The target is an MPN domain-containing protein from Erythrobacteraceae, and the binder is a nanobody.

Target sequence: MADHLSPLIGVEAEDVAGHLIARFGTIARALEASPEALEVTLADFSTAATKICAARNLMKFAGNEKLVGCEVQPDDVGLHEHLRSKLNNPVEERMHAVFLDRANMYLSSETVARGSSSGLLLRIRHLVHRALDLGASKLLIAHNHPSGDCTPSQADRTSTEKFVEIAGALDLEIVDHLIVSTDGTFSLKQGRKL
Starting binder sequence: EVQLVESGGGLVQAGGSLRLSCAASGSTYNPGEQRWYRQAPGKQRELVASIRTDGSTDYVDSVKGRFTISRDNAENTLYLQMNSLKPEDTAVYYCWDRGFWNGDTEYWGQGTQVTVSS

The two are predicted to dock like this:
């Protein structure tokens, strides 16, 4: 792990990696930490937290750039890779929203840190507002299962059913709800793994 | 395409029981809310029971306590257990399924006859 940090952090990379693992358990979890949590954890390393946050932001922007100017379909391999990069969290469920125009062209996307299916209805006002700002008429949503099993729960199905109905009444088409995990991607619209 | 096929109907004496089944088939079957309807001769089709994706159920007042709707998701089968049958329960019973996603079509079975003699 220190070898991967050394070009970014320099000679302190081994010590920084040790602090990140001690606090967060894995580098993957450390990269999901807030800037504030990283600053506290790495207080003895003057610019380490800033450099790690900057690297994370560059990777996020690069991941989104691959979708820019592209038509997006629920079974696209490129979409699934994008979703896995955004939703690979071993501890908590997160939700990712992809905003599309009427021709299924990518407009924007965002990840929500606490994004279980049960919270979908609580977020509908935000998602509709974002869709209006972007000129989006379609939305693709996805969340992860930290368990590694992409099989939908009953709560996943019921929350999605209500969300699709409400969004449709507001002229926002939900293209699909995808569940991603290490084992695969499940389409709630089709009722099967992709 | 999705197909719904009812079975389990027949002739039964008042006070008896029947269990109706509705088997679903089709490679694209993704069930949503499911219902049983019935239509007696000369009457409009009426809702009997419903089961939603969260498992919650509703019943028309005339069958409450006597009928139970249930499903077996592994077998793609919807059930209606009918106990304490009365002659007024005589009807053709239909299963109905609204696809999980709002854009899916409604599916209807062909119906199964239930006749309750006094």
């Amino acid at each position: 792990m220190a070898d991967h940090l050394s070009p970014l952090i320099g000679v302190e990379a081994e010590d920084v990696a040790g602090h990140l693992i001690a606090r967060f358990g894995t580098i993957a979890r450390a990269l999901e930490a807030s800037p504030e949590a990283l600053e506290v954890t790495l207080a003895d390393f003057s610019t380490a937290a800033t450099k790690i946050c900057a690297a994370r932001n560059l990777m996020k922007f690069a991941g989104n750039e691959k979708l820019v100017g592209c038509e997006v379909q629920p079974d696209d391999v490129g979409l699934h890779e994008h979703l896995r990069s955004k939703l690979n969290n071993p501890v908590e469920e997160r939700m990712h929203a992809v905003f599309l125009d009427r021709a299924n062209m990518y407009l924007s996307s965002e990840t929500v840190a606490r994004g279980s299916s049960s919270g979908l209805l609580l977020r509908i006002r935000h998602l509709v507002h974002r869709a209006l700002d972007l000129g989006a008429s379609k939305l693709l949503i996805a969340h992860n299962h930290p368990s590694g099993d992409c099989t939908p729960s009953q709560a996943d199905r019921t929350s999605t059913e209500k969300f699709v109905e409400i969004a449709g009444a507001l002229d926002l088409e939900i293209v699909d709800h995808l569940i991603v995990s290490t084992d695969g991607t499940f389409s709630l619209k089709q009722g099967r793994k992709l | 395409e999705v197909q719904l096929v009812e079975s389990g109907g027949g002739l039964v004496q008042a006070g008896g029981s029947l269990r109706l089944s509705c088997a679903a088939s089709g490679s694209t079957y993704n069930p949503g809310e499911q219902r049983w309807y019935r239509q007696a001769p000369g009457k409009q089709r009426e809702l009997v029971a419903s089961i939603r994706t969260d498992g919650s159920t509703d019943y028309v007042d005339s069958v409450k306590g006597r009928f139970t709707i249930s499903r077996d998701n592994a077998e793609n089968t919807l059930y209606l257990q009918m106990n304490s049958l009365k002659p007024e329960d005589t009807a053709v019973y239909y299963c109905w399924d609204r696809g999980f996603w709002n854009g899916d079509t409604e599916y209807w079975g062909q119906g199964t006859q239930v006749t309750v003699s006094s």

Nothing here is measured: the structures are computed, and each effect is inferred by comparing how favorably a structure prediction model rates the interface before and after a change.

If N30Y+D54R+N102G went into the binder, would the complex with the target be more or less stable? In CDR1, Asn30 hydrogen-bonds to the target's Arg157 and to the backbone of its Leu188 and Lys189, and packs against Gln190 and Gly191. In CDR2, Asp54 offers a backbone hydrogen bond to the target's Gln154. In CDR3, Asn102 only grazes the target's Glu165.

Result: Less stable, by a large predicted margin, so the working design stays as it is. None of the three new side chains is placed with confidence, so new contacts cannot be read. One possible reason is that D54R reverses a charge, but the three substitutions are not separated.

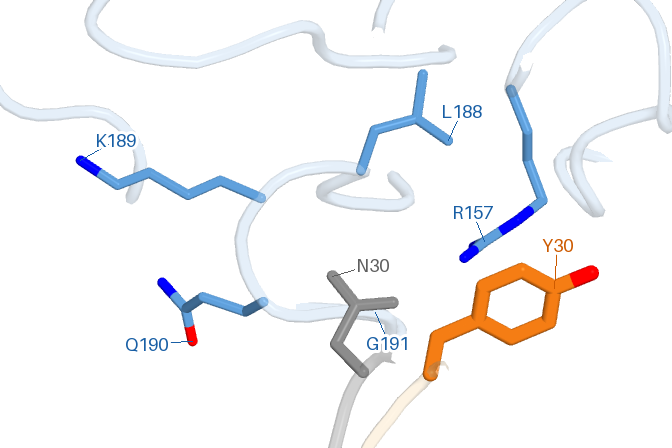
N30Y laid onto the earlier design's pose, with the old side chain in gray, the new one in orange and the target's Arg157, Leu188, Lys189, Gln190 and Gly191 in blue. In every panel, a dashed line is a polar contact in that particular model; the description keeps to bonds found in a majority of the models.

Real talk: is E33Q+W101F bad news for binding? Glu33, in CDR1, has no steady contact with the target. Trp101, in CDR3, is far busier: it packs on the target's Thr160, Val164, Ile174, Asp176, His177, Leu188 and Lys189, and its side chain hydrogen-bonds to the backbone of Ile174.

Result: Yes, predicted binding suffers badly, and the working design is unchanged. The new residues have no reliable placement. Phenylalanine is smaller than tryptophan and cannot form a side-chain hydrogen bond, which probably matters at so crowded a spot.

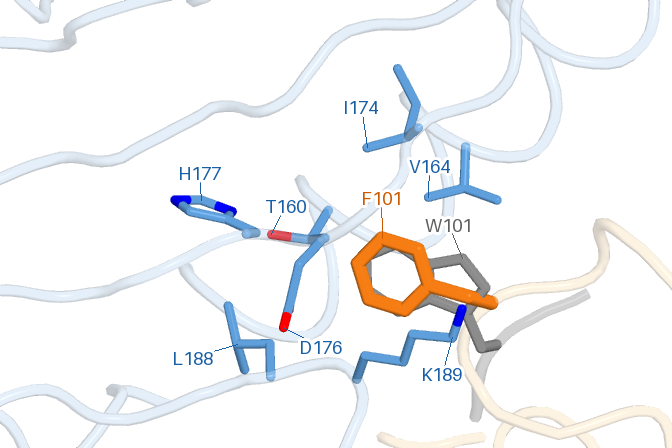
W101F beside the target's Thr160, Val164, Ile174, Asp176, His177, Leu188 and Lys189.

Is binding gained or reduced with N30A+P31I+F100V? Asn30 still has the hydrogen bonds and packing described above. Its neighbor Pro31 makes a backbone hydrogen bond to the target's Arg157, while Phe100 in CDR3 packs on the target's Arg157, Thr160, Glu161 and Leu188.

Result: Gained, by a plain predicted step, and this variant becomes the working design. Ile31 now covers the same four target residues that Phe100 did, and Val100 settles on Glu161, Val164 and Glu165. Ala30 makes only slight contact. Isoleucine's greasy side chain may suit this patch, apparently outweighing the loss of Asn30's bonds.

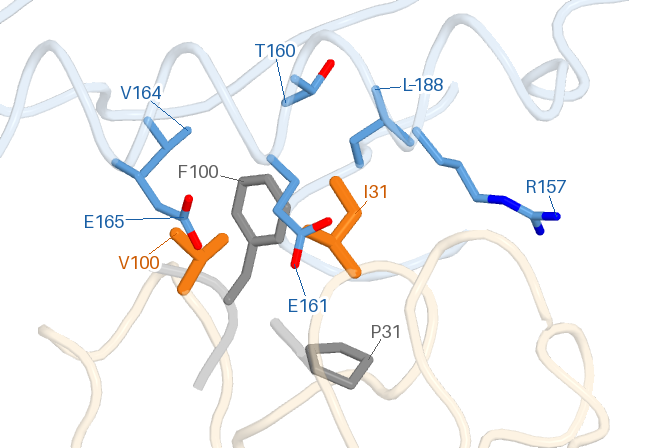
P31I and F100V, with the old binder laid onto the new pose, near the target's Arg157, Thr160, Glu161, Val164, Glu165 and Leu188.

What happens to affinity for the target when Y29L+D104G is introduced into the binder? Tyr29, in CDR1, has no steady target contact. Asp104, in CDR3, sits close to the target's Glu165, negative charge facing negative charge.

Result: Predicted affinity rises plainly, and both substitutions are carried forward. Neither new residue touches the target steadily. Elsewhere Trp101 regains its hydrogen bond to the backbone of Ile174 but gives up packing on Ile174 and Asp176. Relief of the repulsion at Glu165 is a likely contributor, though Y29L comes along with it.

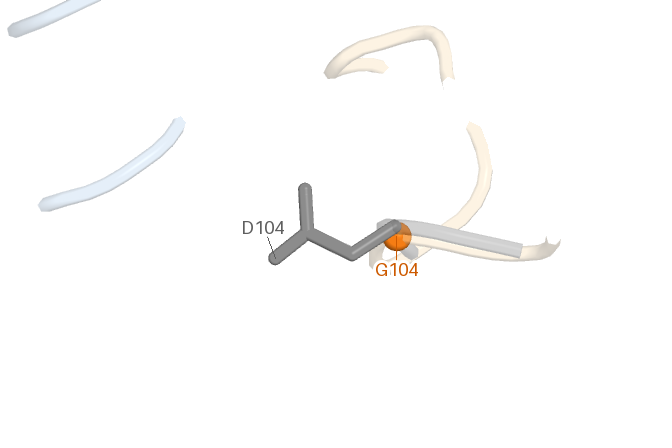
D104G in CDR3, with no target residue close enough to be drawn.

Is binding to the target enhanced by the R52K+G99D variant? Arg52 belongs to CDR2 and Gly99 to CDR3, and neither has a steady contact with the target.

Result: Yes, enhanced, by a plain predicted margin, and this becomes the working design. Lys52 and Asp99 make no steady contact either. Trp101 recovers its packing on the target's Ile174 and Asp176 while losing the hydrogen bond to Ile174, and Thr53 and Val100 both stop packing on Glu161. These mixed shifts do not explain the gain.

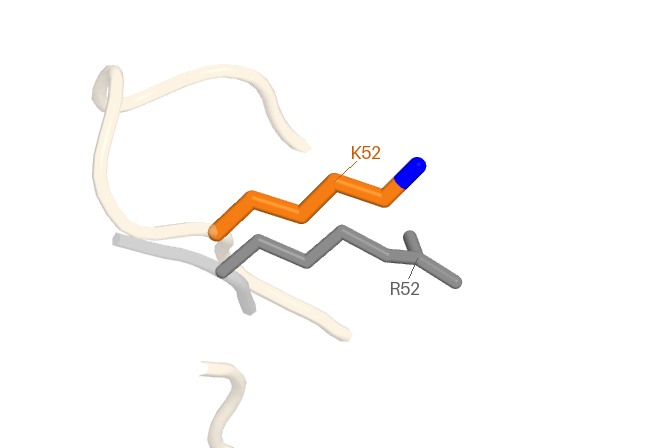
R52K in CDR2, with no target residue close enough to be drawn.

Had the designers chosen S27F+A30R+G32R, would the binder have held onto the target more firmly? All three positions lie in CDR1, and all three residues are small with only light contacts: Ser27 with the target's Lys189, Ala30 with Arg157, Gly32 with Glu161.

Result: No, much less firmly, according to the prediction, and the variant is set aside. The new side chains cannot be placed reliably. Arg30 would bring a positive charge toward the target's own Arg157, a plausible part of the trouble.

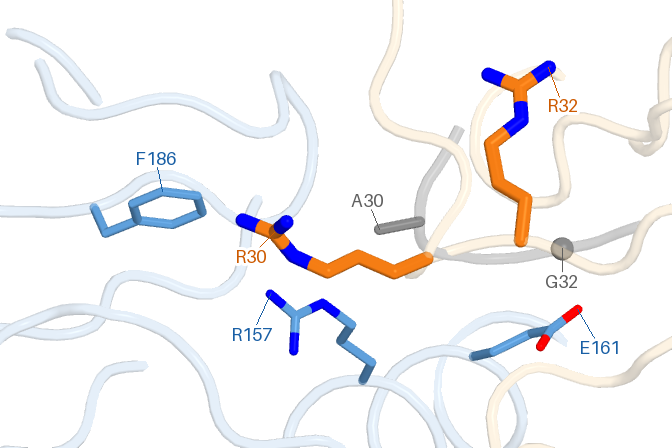
A30R and G32R near the target's Arg157, Glu161 and Phe186.

If A30V+I31L went in, would the complex be more or less stable? Ala30 touches the target's Arg157 only lightly, whereas Ile31 packs on Arg157, Thr160, Glu161 and Leu188.

Result: Less stable, by a plain predicted margin, so the working design stands. Val30 gains packing on the target's Arg157 and Gly191, but Leu31 keeps only Arg157 and Thr160. Leucine branches farther from the backbone than isoleucine does, which may suit this patch less well.

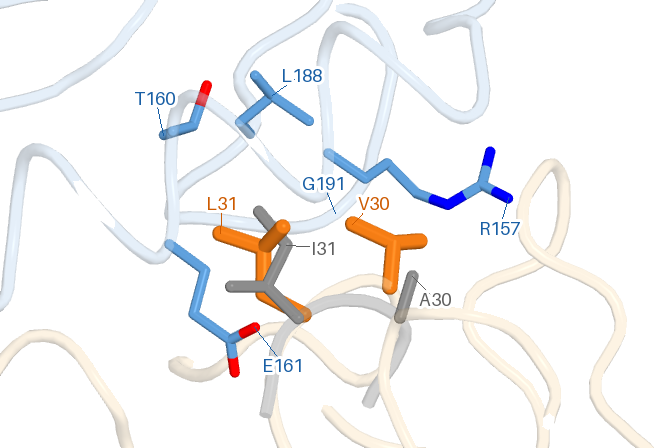
A30V and I31L near the target's Arg157, Thr160, Glu161, Leu188 and Gly191.

And is T53D+W101Y bad news for binding? Thr53, in CDR2, makes a backbone hydrogen bond to the target's Gln154, a side-chain hydrogen bond to Glu161, and packs on Arg157 and Thr158. Trp101 packs on the target's Thr160, Val164, Ile174, Asp176, Leu188 and Lys189.

Result: Yes, predicted binding suffers heavily, and neither substitution is kept. No trustworthy contacts emerge for the new residues. Asp53 would set a negative charge near the target's negative Glu161, a likely problem, but W101Y could be equally to blame.

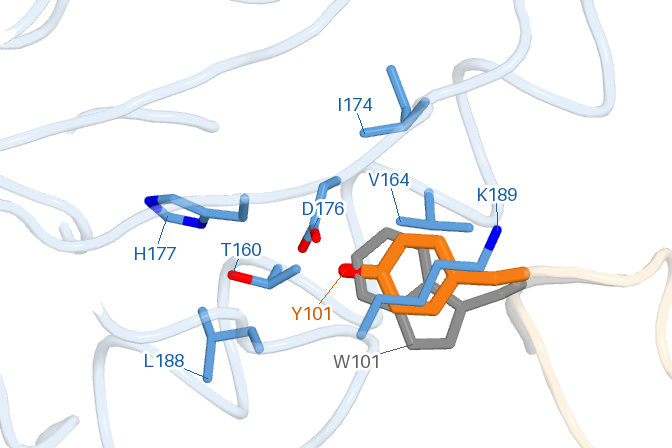
W101Y beside the target's Thr160, Val164, Ile174, Asp176, His177, Leu188 and Lys189.

Is binding gained or reduced with T28S+I31V+D54F? Thr28, in CDR1, packs on the target's Lys189. Ile31 has its four packing partners, and Asp54 has slight contact with the target's Gln154 and Thr158.

Result: Reduced, plainly, in the model's estimate, and the working design remains. Ser28 forms a backbone-to-backbone hydrogen bond with Lys189, Val31 keeps Arg157 and Glu161 but drops Thr160 and Leu188, and Phe54 touches no more than Asp54 did. A large hydrophobic ring with so little to pack on may be a cost.

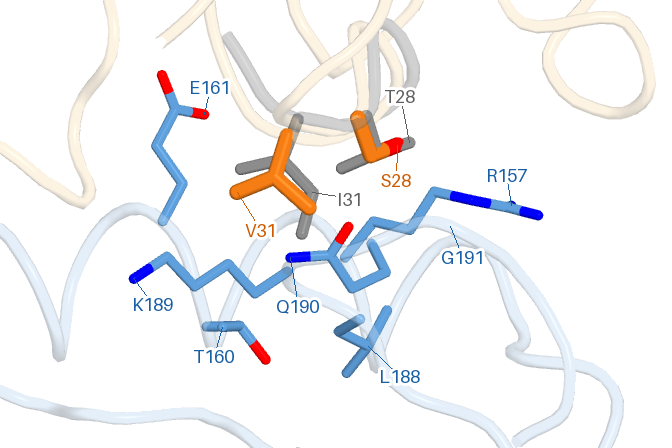
T28S and I31V near the target's Arg157, Thr160, Glu161, Leu188, Lys189, Gln190 and Gly191.

What happens to affinity when A30S+Q34N+D58N is introduced? Ala30 brushes the target's Arg157. Gln34, in CDR1, and Asp58, in CDR2, have no steady target contact.

Result: Predicted affinity holds about steady, and the variant is not carried forward. Ser30 brushes Arg157 just as alanine did, and Asn34 and Asn58 remain without steady contacts. Small changes at quiet positions probably leave the interface much as it was.

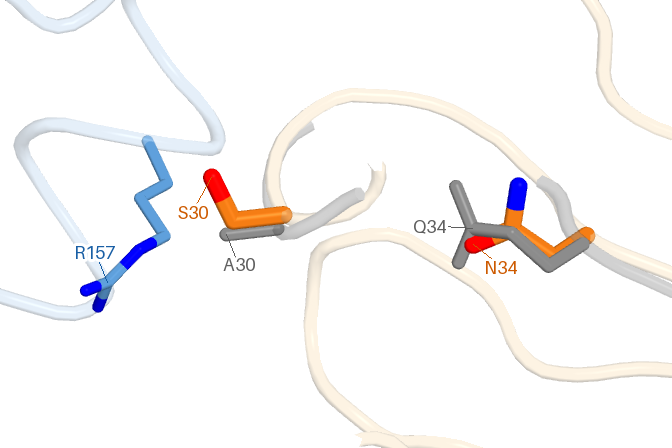
A30S and Q34N, with the target's Arg157.

Is binding enhanced by the A30S+I31V+G55D variant? Ala30 and Ile31 are as before, one touching lightly and the other packing on four target residues. Gly55, in CDR2, has no steady contact.

Result: Yes, enhanced, by a plain predicted step, and this variant becomes the working design. Asp55 hydrogen-bonds to the target's Gln154 and forms a salt bridge with Arg157. Ser30 now makes a backbone hydrogen bond to Arg157, as does Thr53, which lets go of Gln154. Val31 packs on Arg157 and Glu161 only. The opposite charges of Asp55 and Arg157 offer the likeliest reason, although no variant tests G55D alone.

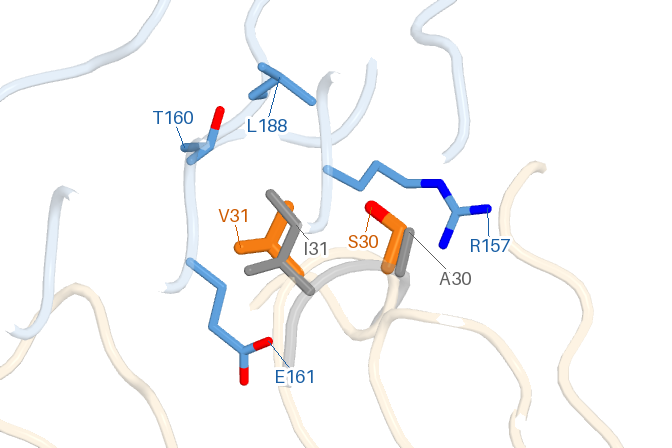
A30S and I31V near the target's Arg157, Thr160, Glu161 and Leu188.

Had the designers chosen S30Q+V31Y, would the hold on the target be firmer? Ser30 gives its backbone hydrogen bond to the target's Arg157, and Val31 packs on Arg157 and Glu161.

Result: No, less firm, by a plain predicted margin, so the working design is kept. The new residues do find partners: Gln30 packs on Arg157, and Tyr31 packs on Arg157 and Leu188 and hydrogen-bonds to the backbone of Leu188. Yet Thr53 and Asp54 lose backbone hydrogen bonds to Arg157 and Gln154, respectively. The larger side chains may disturb the neighboring fit.

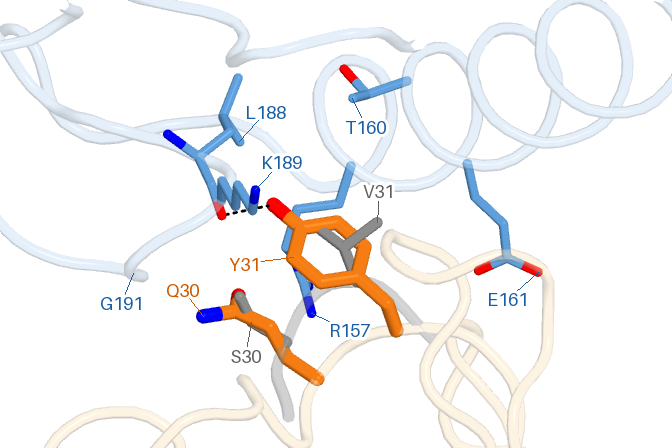
S30Q and V31Y near the target's Arg157, Thr160, Glu161, Leu188, Lys189 and Gly191.

Would V31P+D55G+V100I make the complex more or less stable? Val31 packs on the target's Arg157 and Glu161, Asp55 holds Gln154 and Arg157, and Val100 packs on Val164 and Glu165.

Result: Less stable, by a large predicted margin, and nothing is carried forward. The replacements have no dependable placement. Gly55 has no side-chain charge to pair with Arg157, which probably contributes, but the shares of the other two are unknown.

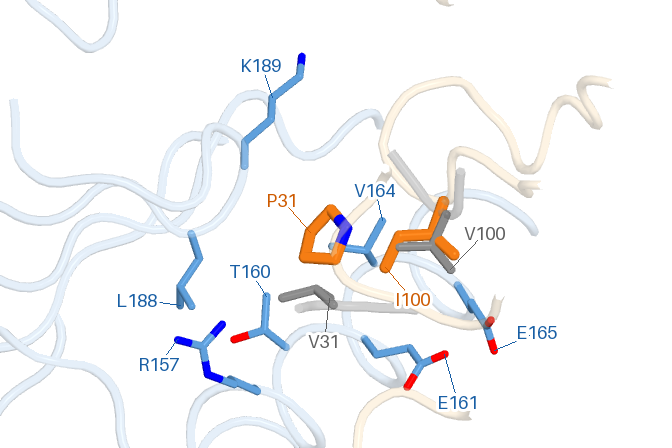
V31P and V100I near the target's Arg157, Thr160, Glu161, Val164, Glu165, Leu188 and Lys189.

Is S30D+G32A good news or bad? Ser30 has its backbone hydrogen bond to the target's Arg157, and Gly32 lightly touches Glu161.

Result: Bad news: predicted binding drops sharply, and the working design stays. Asp30 packs on Arg157 without the backbone hydrogen bond, Ala32 still only touches Glu161, and Val31 even adds packing on Thr160 and Leu188. The contacts do not account for so large a loss.

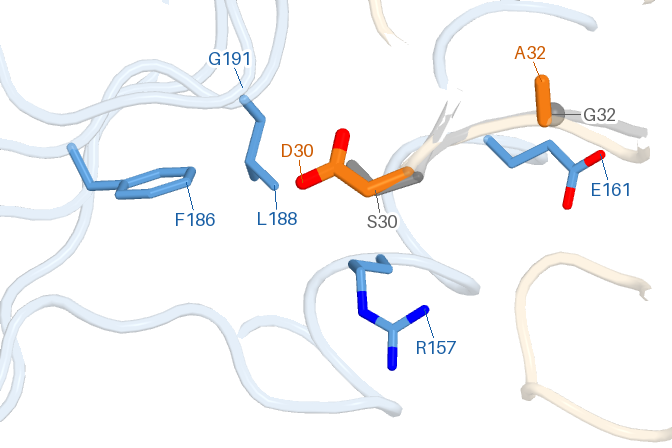
S30D and G32A near the target's Arg157, Glu161, Phe186, Leu188 and Gly191.

Is binding gained or reduced with T28S+T53L+D54R? Thr28 packs on the target's Lys189. Thr53 makes a backbone hydrogen bond to Arg157, packs on Arg157 and Thr158, and hydrogen-bonds to Glu161 through its side chain. Asp54 makes a backbone hydrogen bond to Gln154.

Result: Reduced, and by a lot, in the prediction, so the variant is dropped. Ser28 and Leu53 make only light contacts, Arg54 makes no steady one, and Asp55 loses both Gln154 and Arg157. Leucine's side chain cannot hydrogen-bond to Glu161, one likely cost among several.

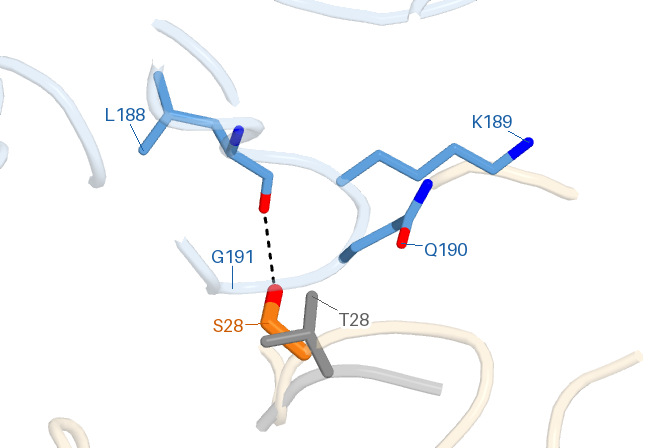
T28S near the target's Leu188, Lys189, Gln190 and Gly191.

What happens to affinity when S30G+G32E goes in? Again Ser30 contributes a backbone hydrogen bond to the target's Arg157, and Gly32 sits lightly against Glu161.

Result: Predicted affinity falls steeply, and the working design is unchanged. Neither new residue is confidently positioned. Glu32 would bring a negative charge toward the target's Glu161, so repulsion is a reasonable suspicion.

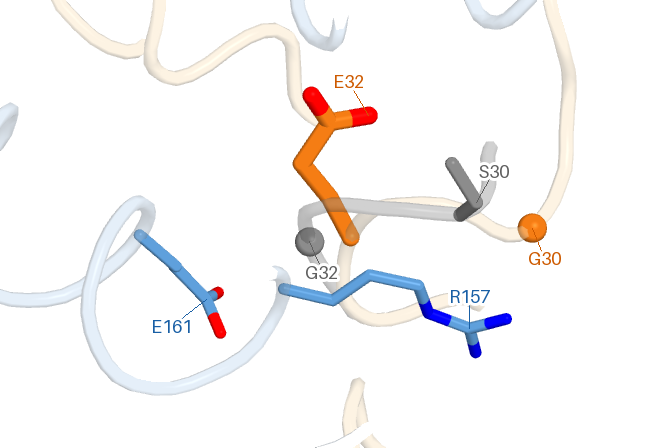
S30G and G32E near the target's Arg157 and Glu161.

Does the T53N+D54K variant enhance binding? Thr53 still bonds to the target's Arg157 and Glu161 and packs on Arg157 and Thr158, while Asp54 keeps its backbone hydrogen bond to Gln154.

Result: No, predicted binding is greatly diminished, and both substitutions are left out. The new contacts cannot be read with confidence. Lys54 puts a positive charge where a negative one was, near a surface that includes Arg157, which may be unfavorable.

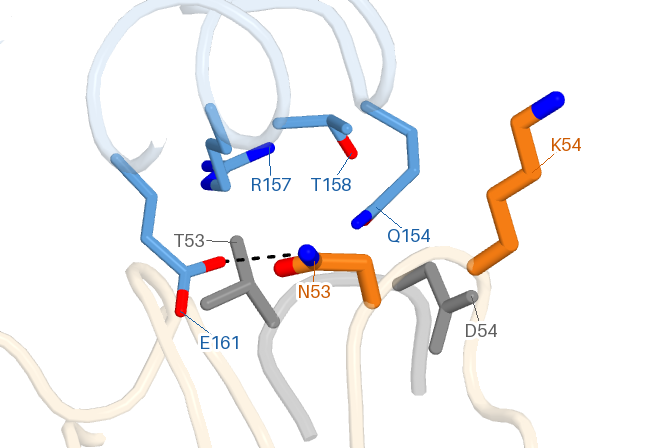
T53N and D54K near the target's Gln154, Arg157, Thr158 and Glu161.

Had the designers chosen S30D+D54R, would the binder have held on more firmly? The residues being replaced are the same Ser30 and Asp54, each with a backbone hydrogen bond, to the target's Arg157 and Gln154 respectively.

Result: No, far less firmly, the model predicts, and the working design stands. Asp30 lightly touches Arg157, Phe186 and Gly191, and Arg54 lightly touches Gln154 and Thr158. Asp55 loses its hydrogen bond to Gln154, and Val100 its packing on Glu165. The charge reversal at position 54 may be part of the cause.

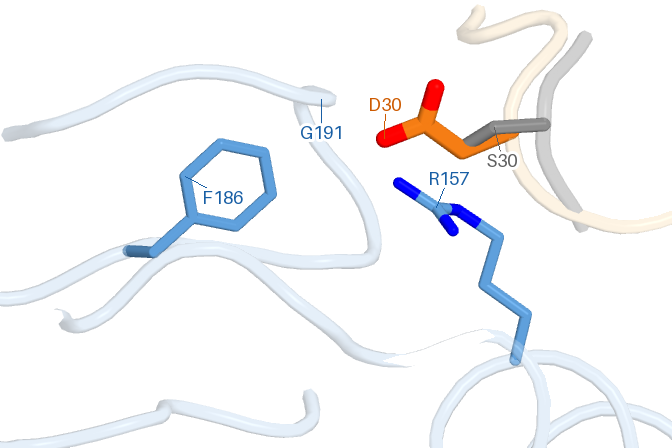
S30D near the target's Arg157, Phe186 and Gly191.

The overall best is therefore the variant that brought in A30S+I31V+G55D, on top of the substitutions kept before it. It is predicted to bind far better than the starting design.

Final binder sequence: EVQLVESGGGLVQAGGSLRLSCAASGSTLSVGEQRWYRQAPGKQRELVASIKTDDSTDYVDSVKGRFTISRDNAENTLYLQMNSLKPEDTAVYYCWDRDVWNGGTEYWGQGTQVTVSS

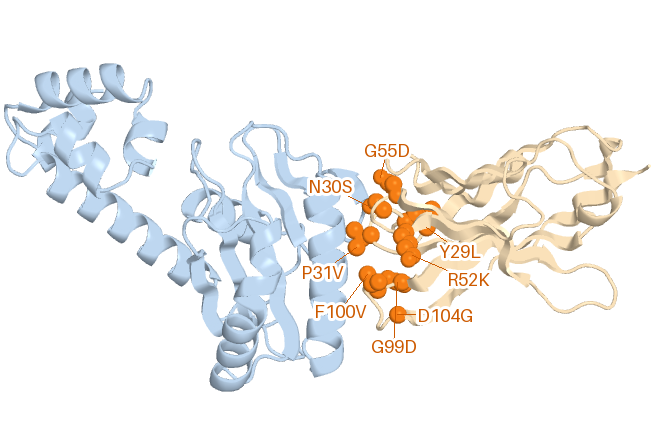
The whole final complex, target in pale blue and binder in pale orange, with the side chains that differ from the start shown as orange spheres.

What does this target want from a binder? The predictions favor a large aromatic anchor at position 101, where tryptophan spans the target from Thr160 to Lys189; phenylalanine and tyrosine appear only in losing combinations. They favor valine at 100, against Val164 and Glu165, and a compact side chain branched near the backbone at 31, valine or isoleucine rather than leucine, tyrosine or proline.

Charge needs matching. Asp55 suits the target's Arg157, and Arg98 pairs with its Glu165 in the final model, though position 98 is never varied. A negative charge at 104, near Glu165, looks best avoided. Thr53 bonds to Glu161 and is best kept, as is Asp54, since arginine, lysine and phenylalanine there all accompany losses.

Positions 30 and 32 favor restraint: serine or alanine at 30, glycine at 32. Small size alone is no guarantee, because S30G and G32A also sit in losing variants. Most substitutions were tried in company, so these remain preferences of the model, not proven rules.